Student: The target is phosphopantetheine adenylyltransferase: MKTVITYGTFDMFHIGHLKLLERAKELGDRLIVAVSSDELNKVKGKKVIIPYDQRAKIVESIKFVDMVIPEDNWEQKIKDVKDNNVDIFVMGDDWEGKFDFLKEHCEVVYLSRTKNVSTTQFKNSAESIIKLLEQMVKELE

The starting nanobody, numbered sequentially along its chain, is: QVQLQESGGGLVQAGGSLRLSCAASGNIIKDYSSGWYRQAPGKEREFVAAIKTNGKTFYADSVKGRFTISRDNAKNTVYLQMNSLKPEDTAVYYCASGVFRYWGQGTQVTVSS

In silico complex, binder last:
């Protein structure tokens, strides 16, 4: 059995997330996805719209995702790889090189991401609109 | 808060069998993947078996063909049938579920030669 693991927040799940997970699954027989907990995202200063339980349930429901585990801290990657007998660690290529320390334990692969789709872009656009609306309300007072 | 409680561990002779049970206090076994891990003294915790919500199962190579994971959704319980036990199967066995957020306290399995 060849086990693949990947990590992500998967907030506001979209086709870019789905394509990355599908390509990760194609590298092996079992895909484990570690989903960032709400607590970890607070520590990272990352704004997350959808709570962990819902994000994890959505990811677990995808037919080529075989297991979901929580990501609670930054240091757990070596432990997860060992605990789950992981053969391949996969991330998007915007992380190129950042996880090469794992090469001592498993194969490390970086995959290109789907262009023009990101949760960050949607959240930034929404924040801009919210700020504009807040300013307009303030001017009406 | 969901709690998981393992039972069925104990001392068994090599070649023997045990059945572990993991009862969940919440209704999660139907809706989430569940699994078993084990940890021997002085060793890293290791994956043993998992069962997906659609019934698909996965096993570590070291236990494949000897162990069977199953579940009973009505009883909200996950099982691990362990056959042809070997001394190297001696460990504390933990169950996990609820997107592996919830873990039991573990049950000791000791296999004597």
């Amino acid at each position: 059995m060849k086990t693949v693991i990947t990590y992500g927040t998967f907030d506001m799940f979209h086709i870019g997330h789905l394509k990355l997970l599908e390509r990760a699954k194609e590298l092996g027989d079992r895909l484990i996805v570690a989903v960032s907990s709400d607590e970890l995202n607070k520590v990272k200063g990352k704004k997350v719209i959808i709570p962990y339980d819902q994000r994890a349930k959505i990811v677990e429901s995808i037919k080529f995702v075989d297991m979901v585990i929580p990501e609670d801290n930054w240091e757990q990657k070596i432990k997860d790889v060992k605990d789950n007998n992981v053969d391949i660690f996969v991330m998007g290529d915007d992380w190129e090189g950042k996880f090469d320390f794992l090469k001592e334990h498993c194969e490390v692969v970086y995959l290109s991401r789907t262009k023009n789709v990101s949760t960050t872009q949607f959240k930034n656009s929404a924040e801009s609109i919210i700020k504009l609306l807040e300013q307009m309300v303030k001017e009406l007072e | 808060q969901v709690q998981l409680q393992e039972s069925g561990g104990g001392l068994v002779q090599a070649g023997g069998s045990l059945r572990l049970s993991c009862a969940a206090s919440g209704n999660i076994i139907k809706d989430y993947s569940s699994g078993w891990y084990r940890q021997a003294p002085g060793k890293e915790r290791e994956f043993v078996a998992a069962i997906k919500t659609n019934g698909k199962t996965f096993y570590a190579d070291s236990v494949k063909g000897r162990f069977t994971i199953s579940r009973d959704n009505a009883k909200n319980t996950v099982y691990l049938q362990m056959n042809s036990l070997k001394p190297e199967d001696t460990a504390v066995y933990y169950c996990a579920s609820g997107v592996f957020r919830y873990w039991g306290q573990g049950t000791q399995v000791t296999v004597s030669s």

All structures and binding effects here are computed predictions, not measurements.

Is there any binding benefit from Val99Thr?

Tutor: Yes, a predicted benefit. In the binder's CDR3, Val99 rests against target Tyr52, Ala56 and Val68. Threonine, similar in shape, keeps the latter two contacts and hydrogen bonds to Tyr52, which may explain the gain. Binder Arg101 also switches its salt bridge from target Asp72 to Asp53. This mutant becomes the running best.

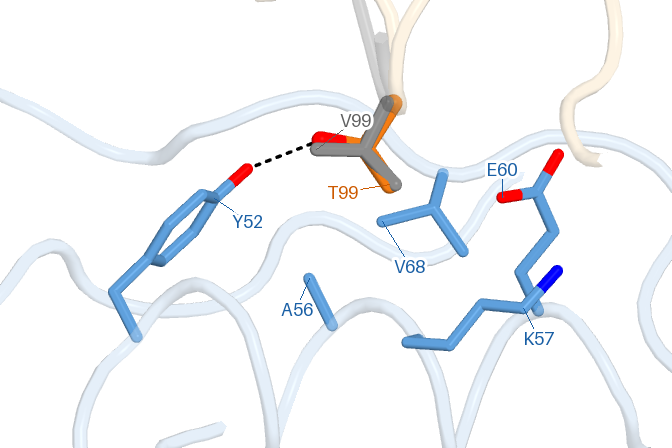
Val99Thr, with the old side chain gray, the new one orange, and target Tyr52, Ala56 and Val68 among the blue residues. Only one of the repeated predictions is pictured each time, with dashes for its possible hydrogen bonds; the text follows the consensus of the predictions, so the two can differ.

Student: Hypothetically, would Phe100Val make binding worse or better?

Tutor: Far worse, by prediction. The binder's phenylalanine lies against target Met67 and Ile69, while valine reaches only Ile69. It seems too small to cover this hydrophobic patch.

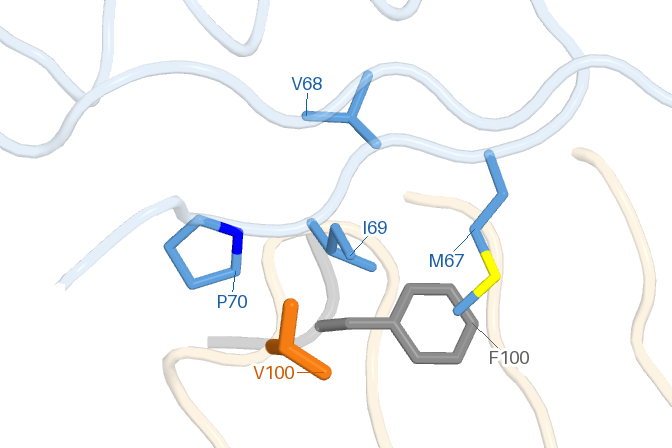
Phe100Val beside target Met67 and Ile69.

Student: What is the verdict on Tyr32Ile, Ser33Val and Phe100Gly together?

Tutor: Strongly detrimental in the prediction. In the running best, binder Tyr32 touches target Lys57 and Glu60, Ser33 hydrogen bonds to that glutamate, and Phe100 covers the hydrophobic patch. The mutant cannot be placed reliably on the target, so its contacts are unknown and no single substitution takes the blame.

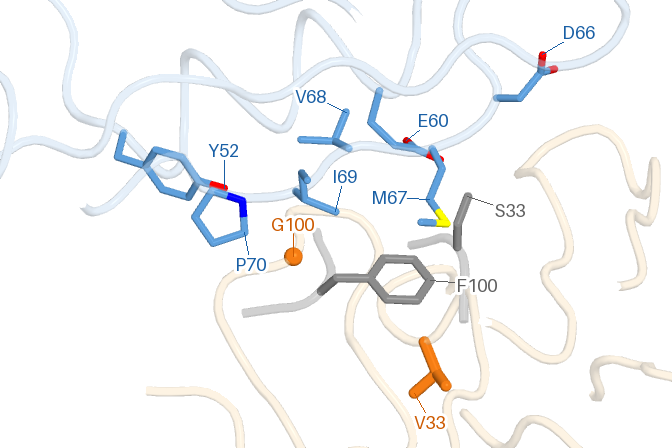
Phe100Gly and Ser33Val, with target Glu60, Met67 and Ile69.

Student: Does Phe100His bring any benefit?

Tutor: None, it's a predicted liability. Histidine still meets target Met67 and Ile69, and adds a hydrogen bond to the backbone of Val68. That bond apparently cannot make up for putting a smaller, more polar ring on a greasy surface.

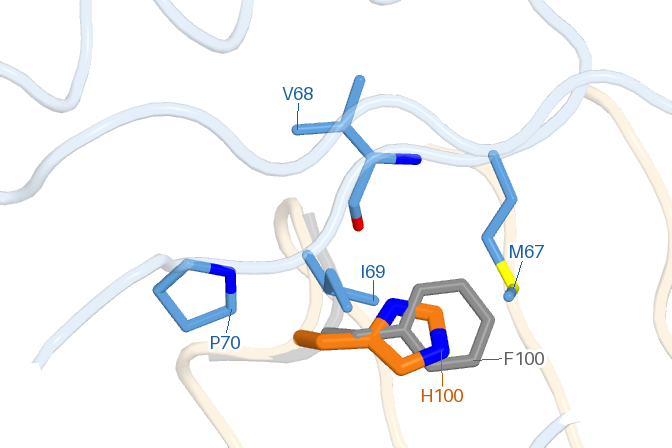
Phe100His beside target Met67, Val68 and Ile69.

Student: Would Thr99Ser make the binder better or worse?

Tutor: Worse, as modelled. Serine hydrogen bonds to target Glu60 and, through its backbone, to Tyr52. But it lacks threonine's methyl group and loses the contact with target Ala56, suggesting that some nonpolar bulk matters here. Binder Lys52 also loses its salt bridge to target Asp66.

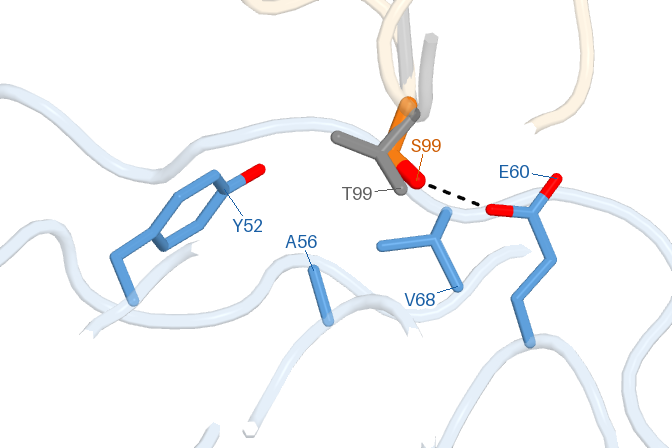
Thr99Ser among target Tyr52, Ala56, Glu60 and Val68.

Student: And the verdict on Arg101His?

Tutor: Predicted to be very detrimental. Binder Arg101 leans on target Tyr52 and forms a salt bridge with Asp53. Histidine is shorter and mostly uncharged, so it probably cannot replace that pairing, though there is no dependable bound structure to inspect.

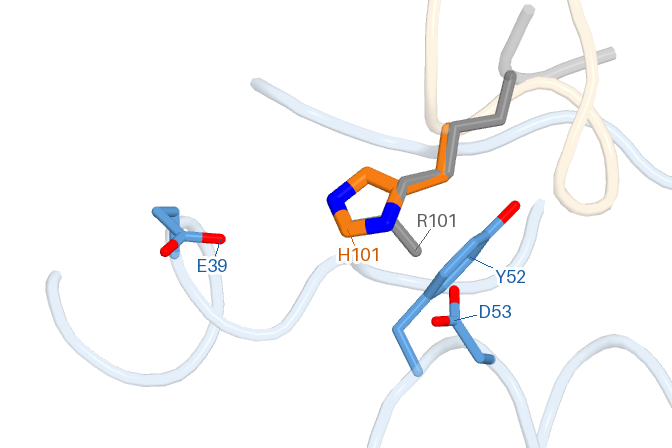
Arg101His, with target Glu39, Tyr52 and Asp53.

Student: Is there any gain from combining Asp31Tyr, Thr53Ser and Thr99Ser?

Tutor: No predicted benefit, and no harm. Binder position 31 keeps its backbone hydrogen bond to target Lys57. Binder Thr53 has no steady contact, whereas Ser53 hydrogen bonds to target Lys57 and Glu60. Those bonds may offset Thr99Ser, which is unfavorable alone and here loses packing against target Ala56 and Val68. The running best still carries only Val99Thr.

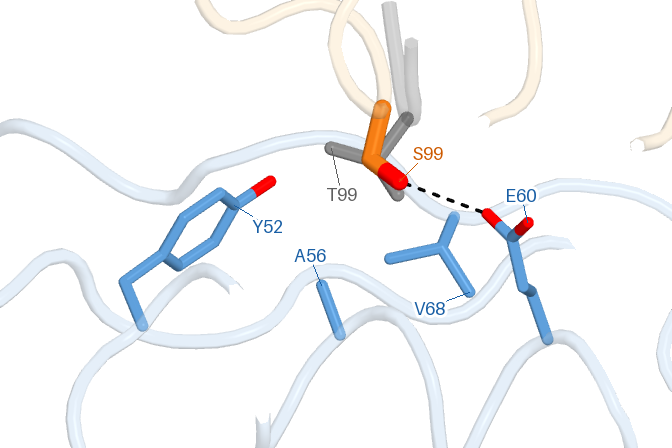
Thr99Ser in the triple mutant, near target Tyr52, Ala56, Glu60 and Val68.

Student: Would binding be worse or better with Arg101Asn?

Tutor: It is expected to be much worse. Asparagine still touches target Tyr52, but the salt bridge to Asp53 disappears, as does binder Thr99's hydrogen bond to that tyrosine. Together with the histidine result, this suggests the position needs arginine's reach and positive charge.

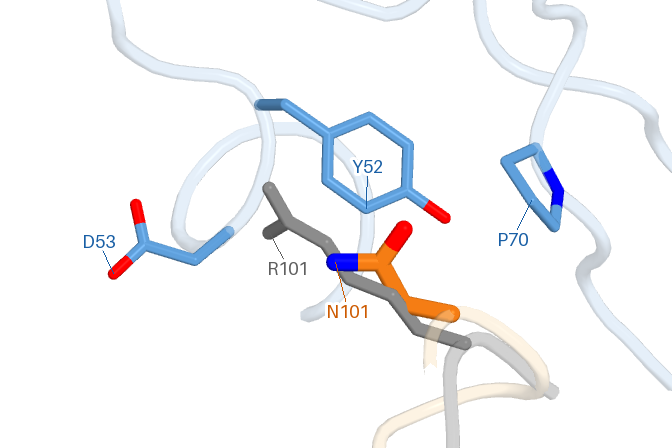
Arg101Asn near target Tyr52, Asp53 and Pro70.

Student: How does Phe58Asn fare?

Tutor: Beneficial, according to the prediction. In the binder's CDR2, Phe58 lies against target Met1, Arg30 and Asp66. Asparagine stays against Arg30 and hydrogen bonds to both it and the backbone of Asp66, so an amide seems to suit this polar surface better. Binder Lys52 also trades its salt bridge for additional bonds to the target backbone. Phe58Asn joins Val99Thr in the running best.

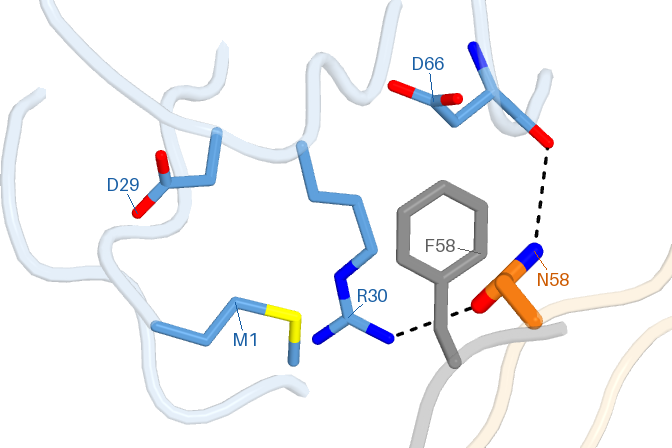
Phe58Asn beside target Met1, Arg30 and Asp66.

Student: Any binding benefit from Ser33Thr?

Tutor: None, it's a large predicted liability. Binder Ser33 now only grazes target Glu60, while threonine hydrogen bonds to it. Elsewhere, binder Tyr37 loses contact with target Met67, and binder Lys52 loses its bond to the backbone of target Ile62. The extra methyl may crowd the interface, but the contacts don't clearly explain so large a drop.

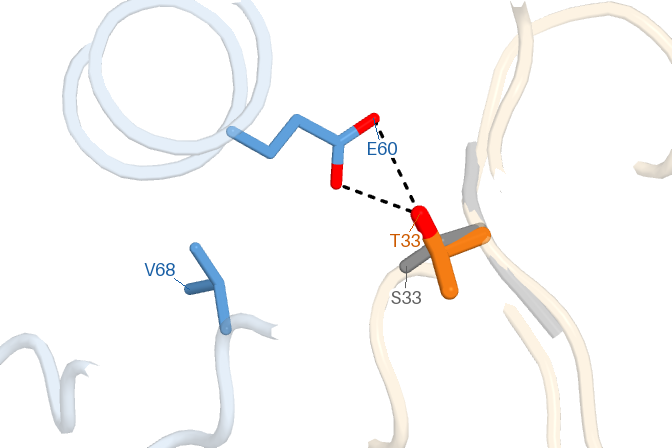
Ser33Thr near target Glu60 and Val68.

Student: Would Asp31Ser, Tyr32Gln and Phe100Leu together help or hurt?

Tutor: They hurt predicted binding. Binder position 31 keeps its backbone bond to target Lys57, but Gln32 only brushes target Asp53, where tyrosine sits snugly. Leu100 likewise makes only faint contact with target Met67 and Ile69. That fits the other Phe100 replacements, although this mutant doesn't isolate the cause.

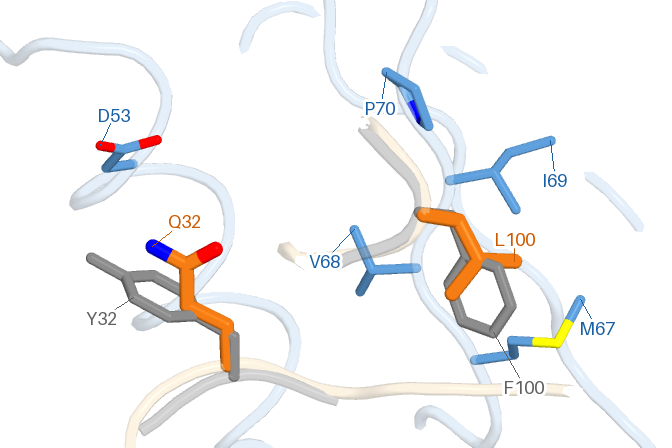
Phe100Leu and Tyr32Gln, with target Asp53, Met67 and Ile69.

Student: What's the verdict on Tyr59Trp?

Tutor: Neutral, as computed. Binder Tyr59 hardly reaches target Met1 and Arg30. Tryptophan hydrogen bonds to Arg30 through its backbone, so the larger ring itself seems to add little. The running best keeps tyrosine.

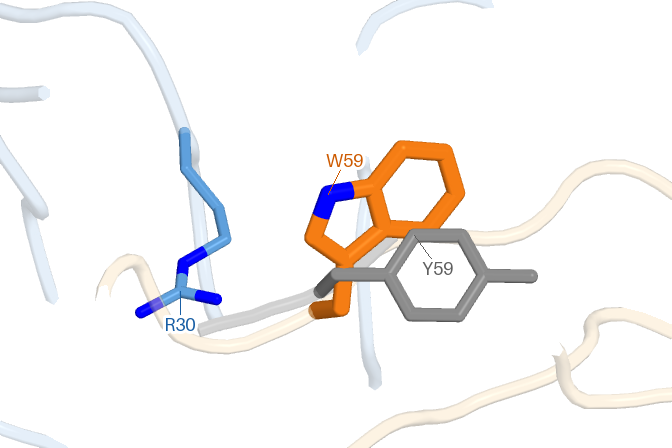
Tyr59Trp near target Arg30.

Student: Is anything gained from Ser33Gly, Thr53Ser and Asn54Asp?

Tutor: Yes, binding is predicted to improve. Binder Gly33 makes a backbone hydrogen bond to target Glu60, which serine only skims. Binder Ser53 keeps threonine's backbone bond to that glutamate and adds side-chain bonds to it and to target Lys57. Binder position 54 has no steady contact either way, while binder Ala50 gains one with target Met67. Smaller side chains may let the loops settle closer, but the credit belongs to the set. All three enter the running best.

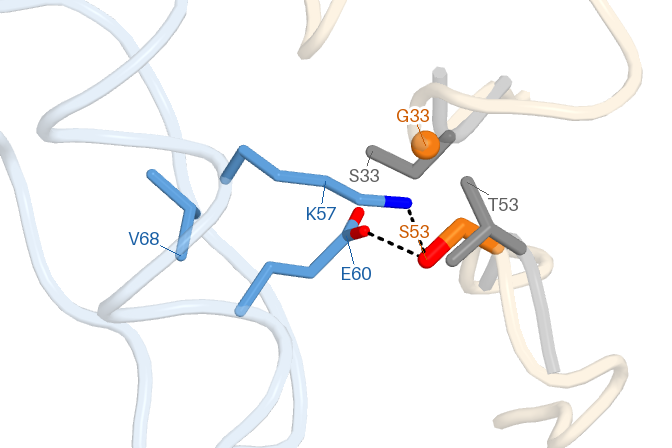
Thr53Ser and Ser33Gly near target Lys57, Glu60 and Val68.

Student: Hypothetically, would Asp31Asn, Gly33Leu and Ala50Asn make it worse or better?

Tutor: Far worse in the prediction. Binder positions 31 and 33 keep their backbone bonds, and Leu33 adds packing against target Glu60 and Met67. Binder Asn50 retains alanine's contact with Met67 and bonds to the backbone of target Asp66, while binder Tyr37 loses its packing against target Asn84. These contacts don't account for the size of the loss. Crowding at position 33 would fit the threonine result, but the other substitutions could contribute.

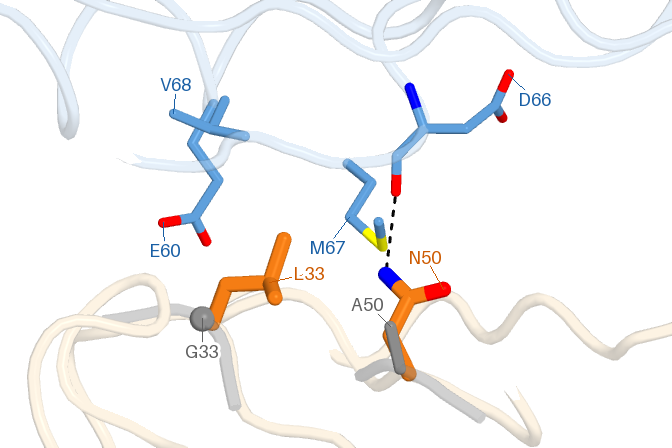
Gly33Leu and Ala50Asn beside target Glu60, Asp66 and Met67.

Student: Your verdict on Thr99Met?

Tutor: Predicted to be neutral. Methionine keeps threonine's contacts with target Ala56 and Val68, along with the hydrogen bond to Tyr52, which in the running best now comes from the binder's backbone. It also lies against target Tyr52, Lys57 and Glu60. The site evidently has room and needs no hydroxyl at this stage, though the cost of ordering a flexible chain may cancel the extra packing. Threonine stays.

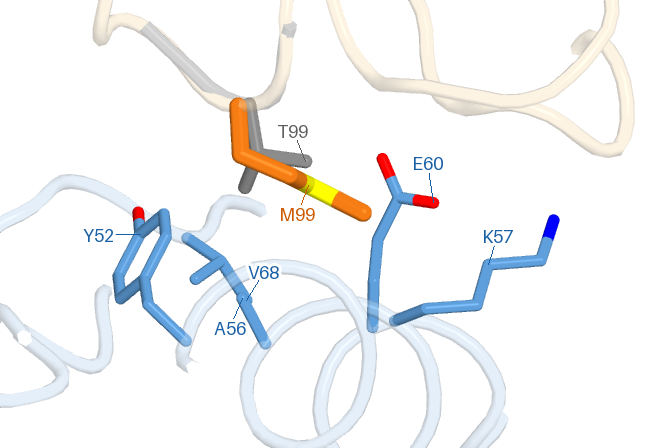
Thr99Met among target Tyr52, Ala56, Lys57, Glu60 and Val68.

Student: Does Tyr32Leu offer any benefit?

Tutor: Neither benefit nor harm is predicted. Binder Tyr32 has only glancing contact with target Asp53 and Glu60, and leucine rests against target Lys57 instead. Neither side chain seems to contribute much, and the running best is unchanged.

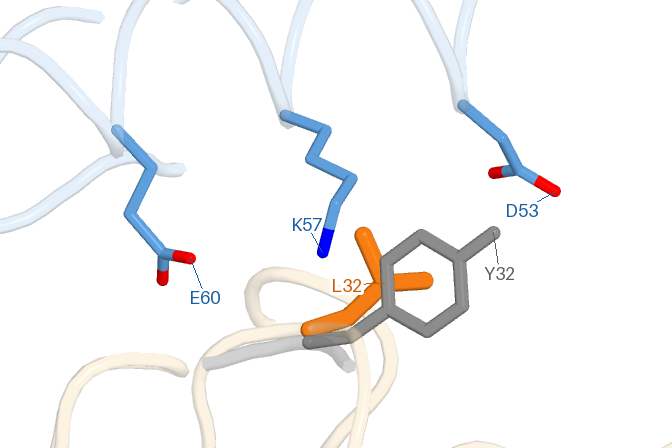
Tyr32Leu near target Asp53, Lys57 and Glu60.

Student: Which design is best overall?

Tutor: The one carrying Ser33Gly, Thr53Ser, Asn54Asp, Phe58Asn and Val99Thr. It is predicted to bind far better than the starting nanobody, with a confidently modelled interface.

Its sequence is: QVQLQESGGGLVQAGGSLRLSCAASGNIIKDYGSGWYRQAPGKEREFVAAIKSDGKTNYADSVKGRFTISRDNAKNTVYLQMNSLKPEDTAVYYCASGTFRYWGQGTQVTVSS

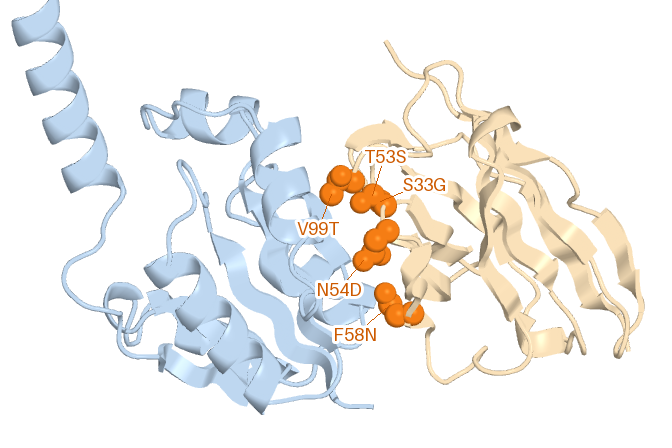
The whole final complex, with the target pale blue, the binder pale orange and the side chains that differ from the start as orange spheres.

Student: So what does this target want from a binder?

Tutor: The predictions favor two anchors in CDR3: phenylalanine at 100 to cover target Met67 and Ile69, and arginine at 101 to lie against target Tyr52 and pair with Asp53 and Glu39. At binder position 99, threonine or methionine supplies enough bulk to meet target Ala56 and Val68 while hydrogen bonding to Tyr52.

In the other loops, they favor compact residues that hydrogen bond. Asparagine at 58 suits target Arg30 and the backbone of Asp66. Glycine at 33 and serine at 53 engage target Glu60, with the serine also reaching Lys57, although their benefit appears only as a set with Asp54. Binder Lys52 bonds to the target backbone, and framework Tyr37, Arg45 and Phe47 meet the area around target Met67, Asp83 and Asn84, but no mutant tests these four. Binder positions 32 and 59 tolerate the single substitutions tried.

The predictions argue against a smaller or more polar residue at 100, loss of the long positive side chain at 101, serine alone at 99, and anything larger than serine at 33, even when the change adds a hydrogen bond.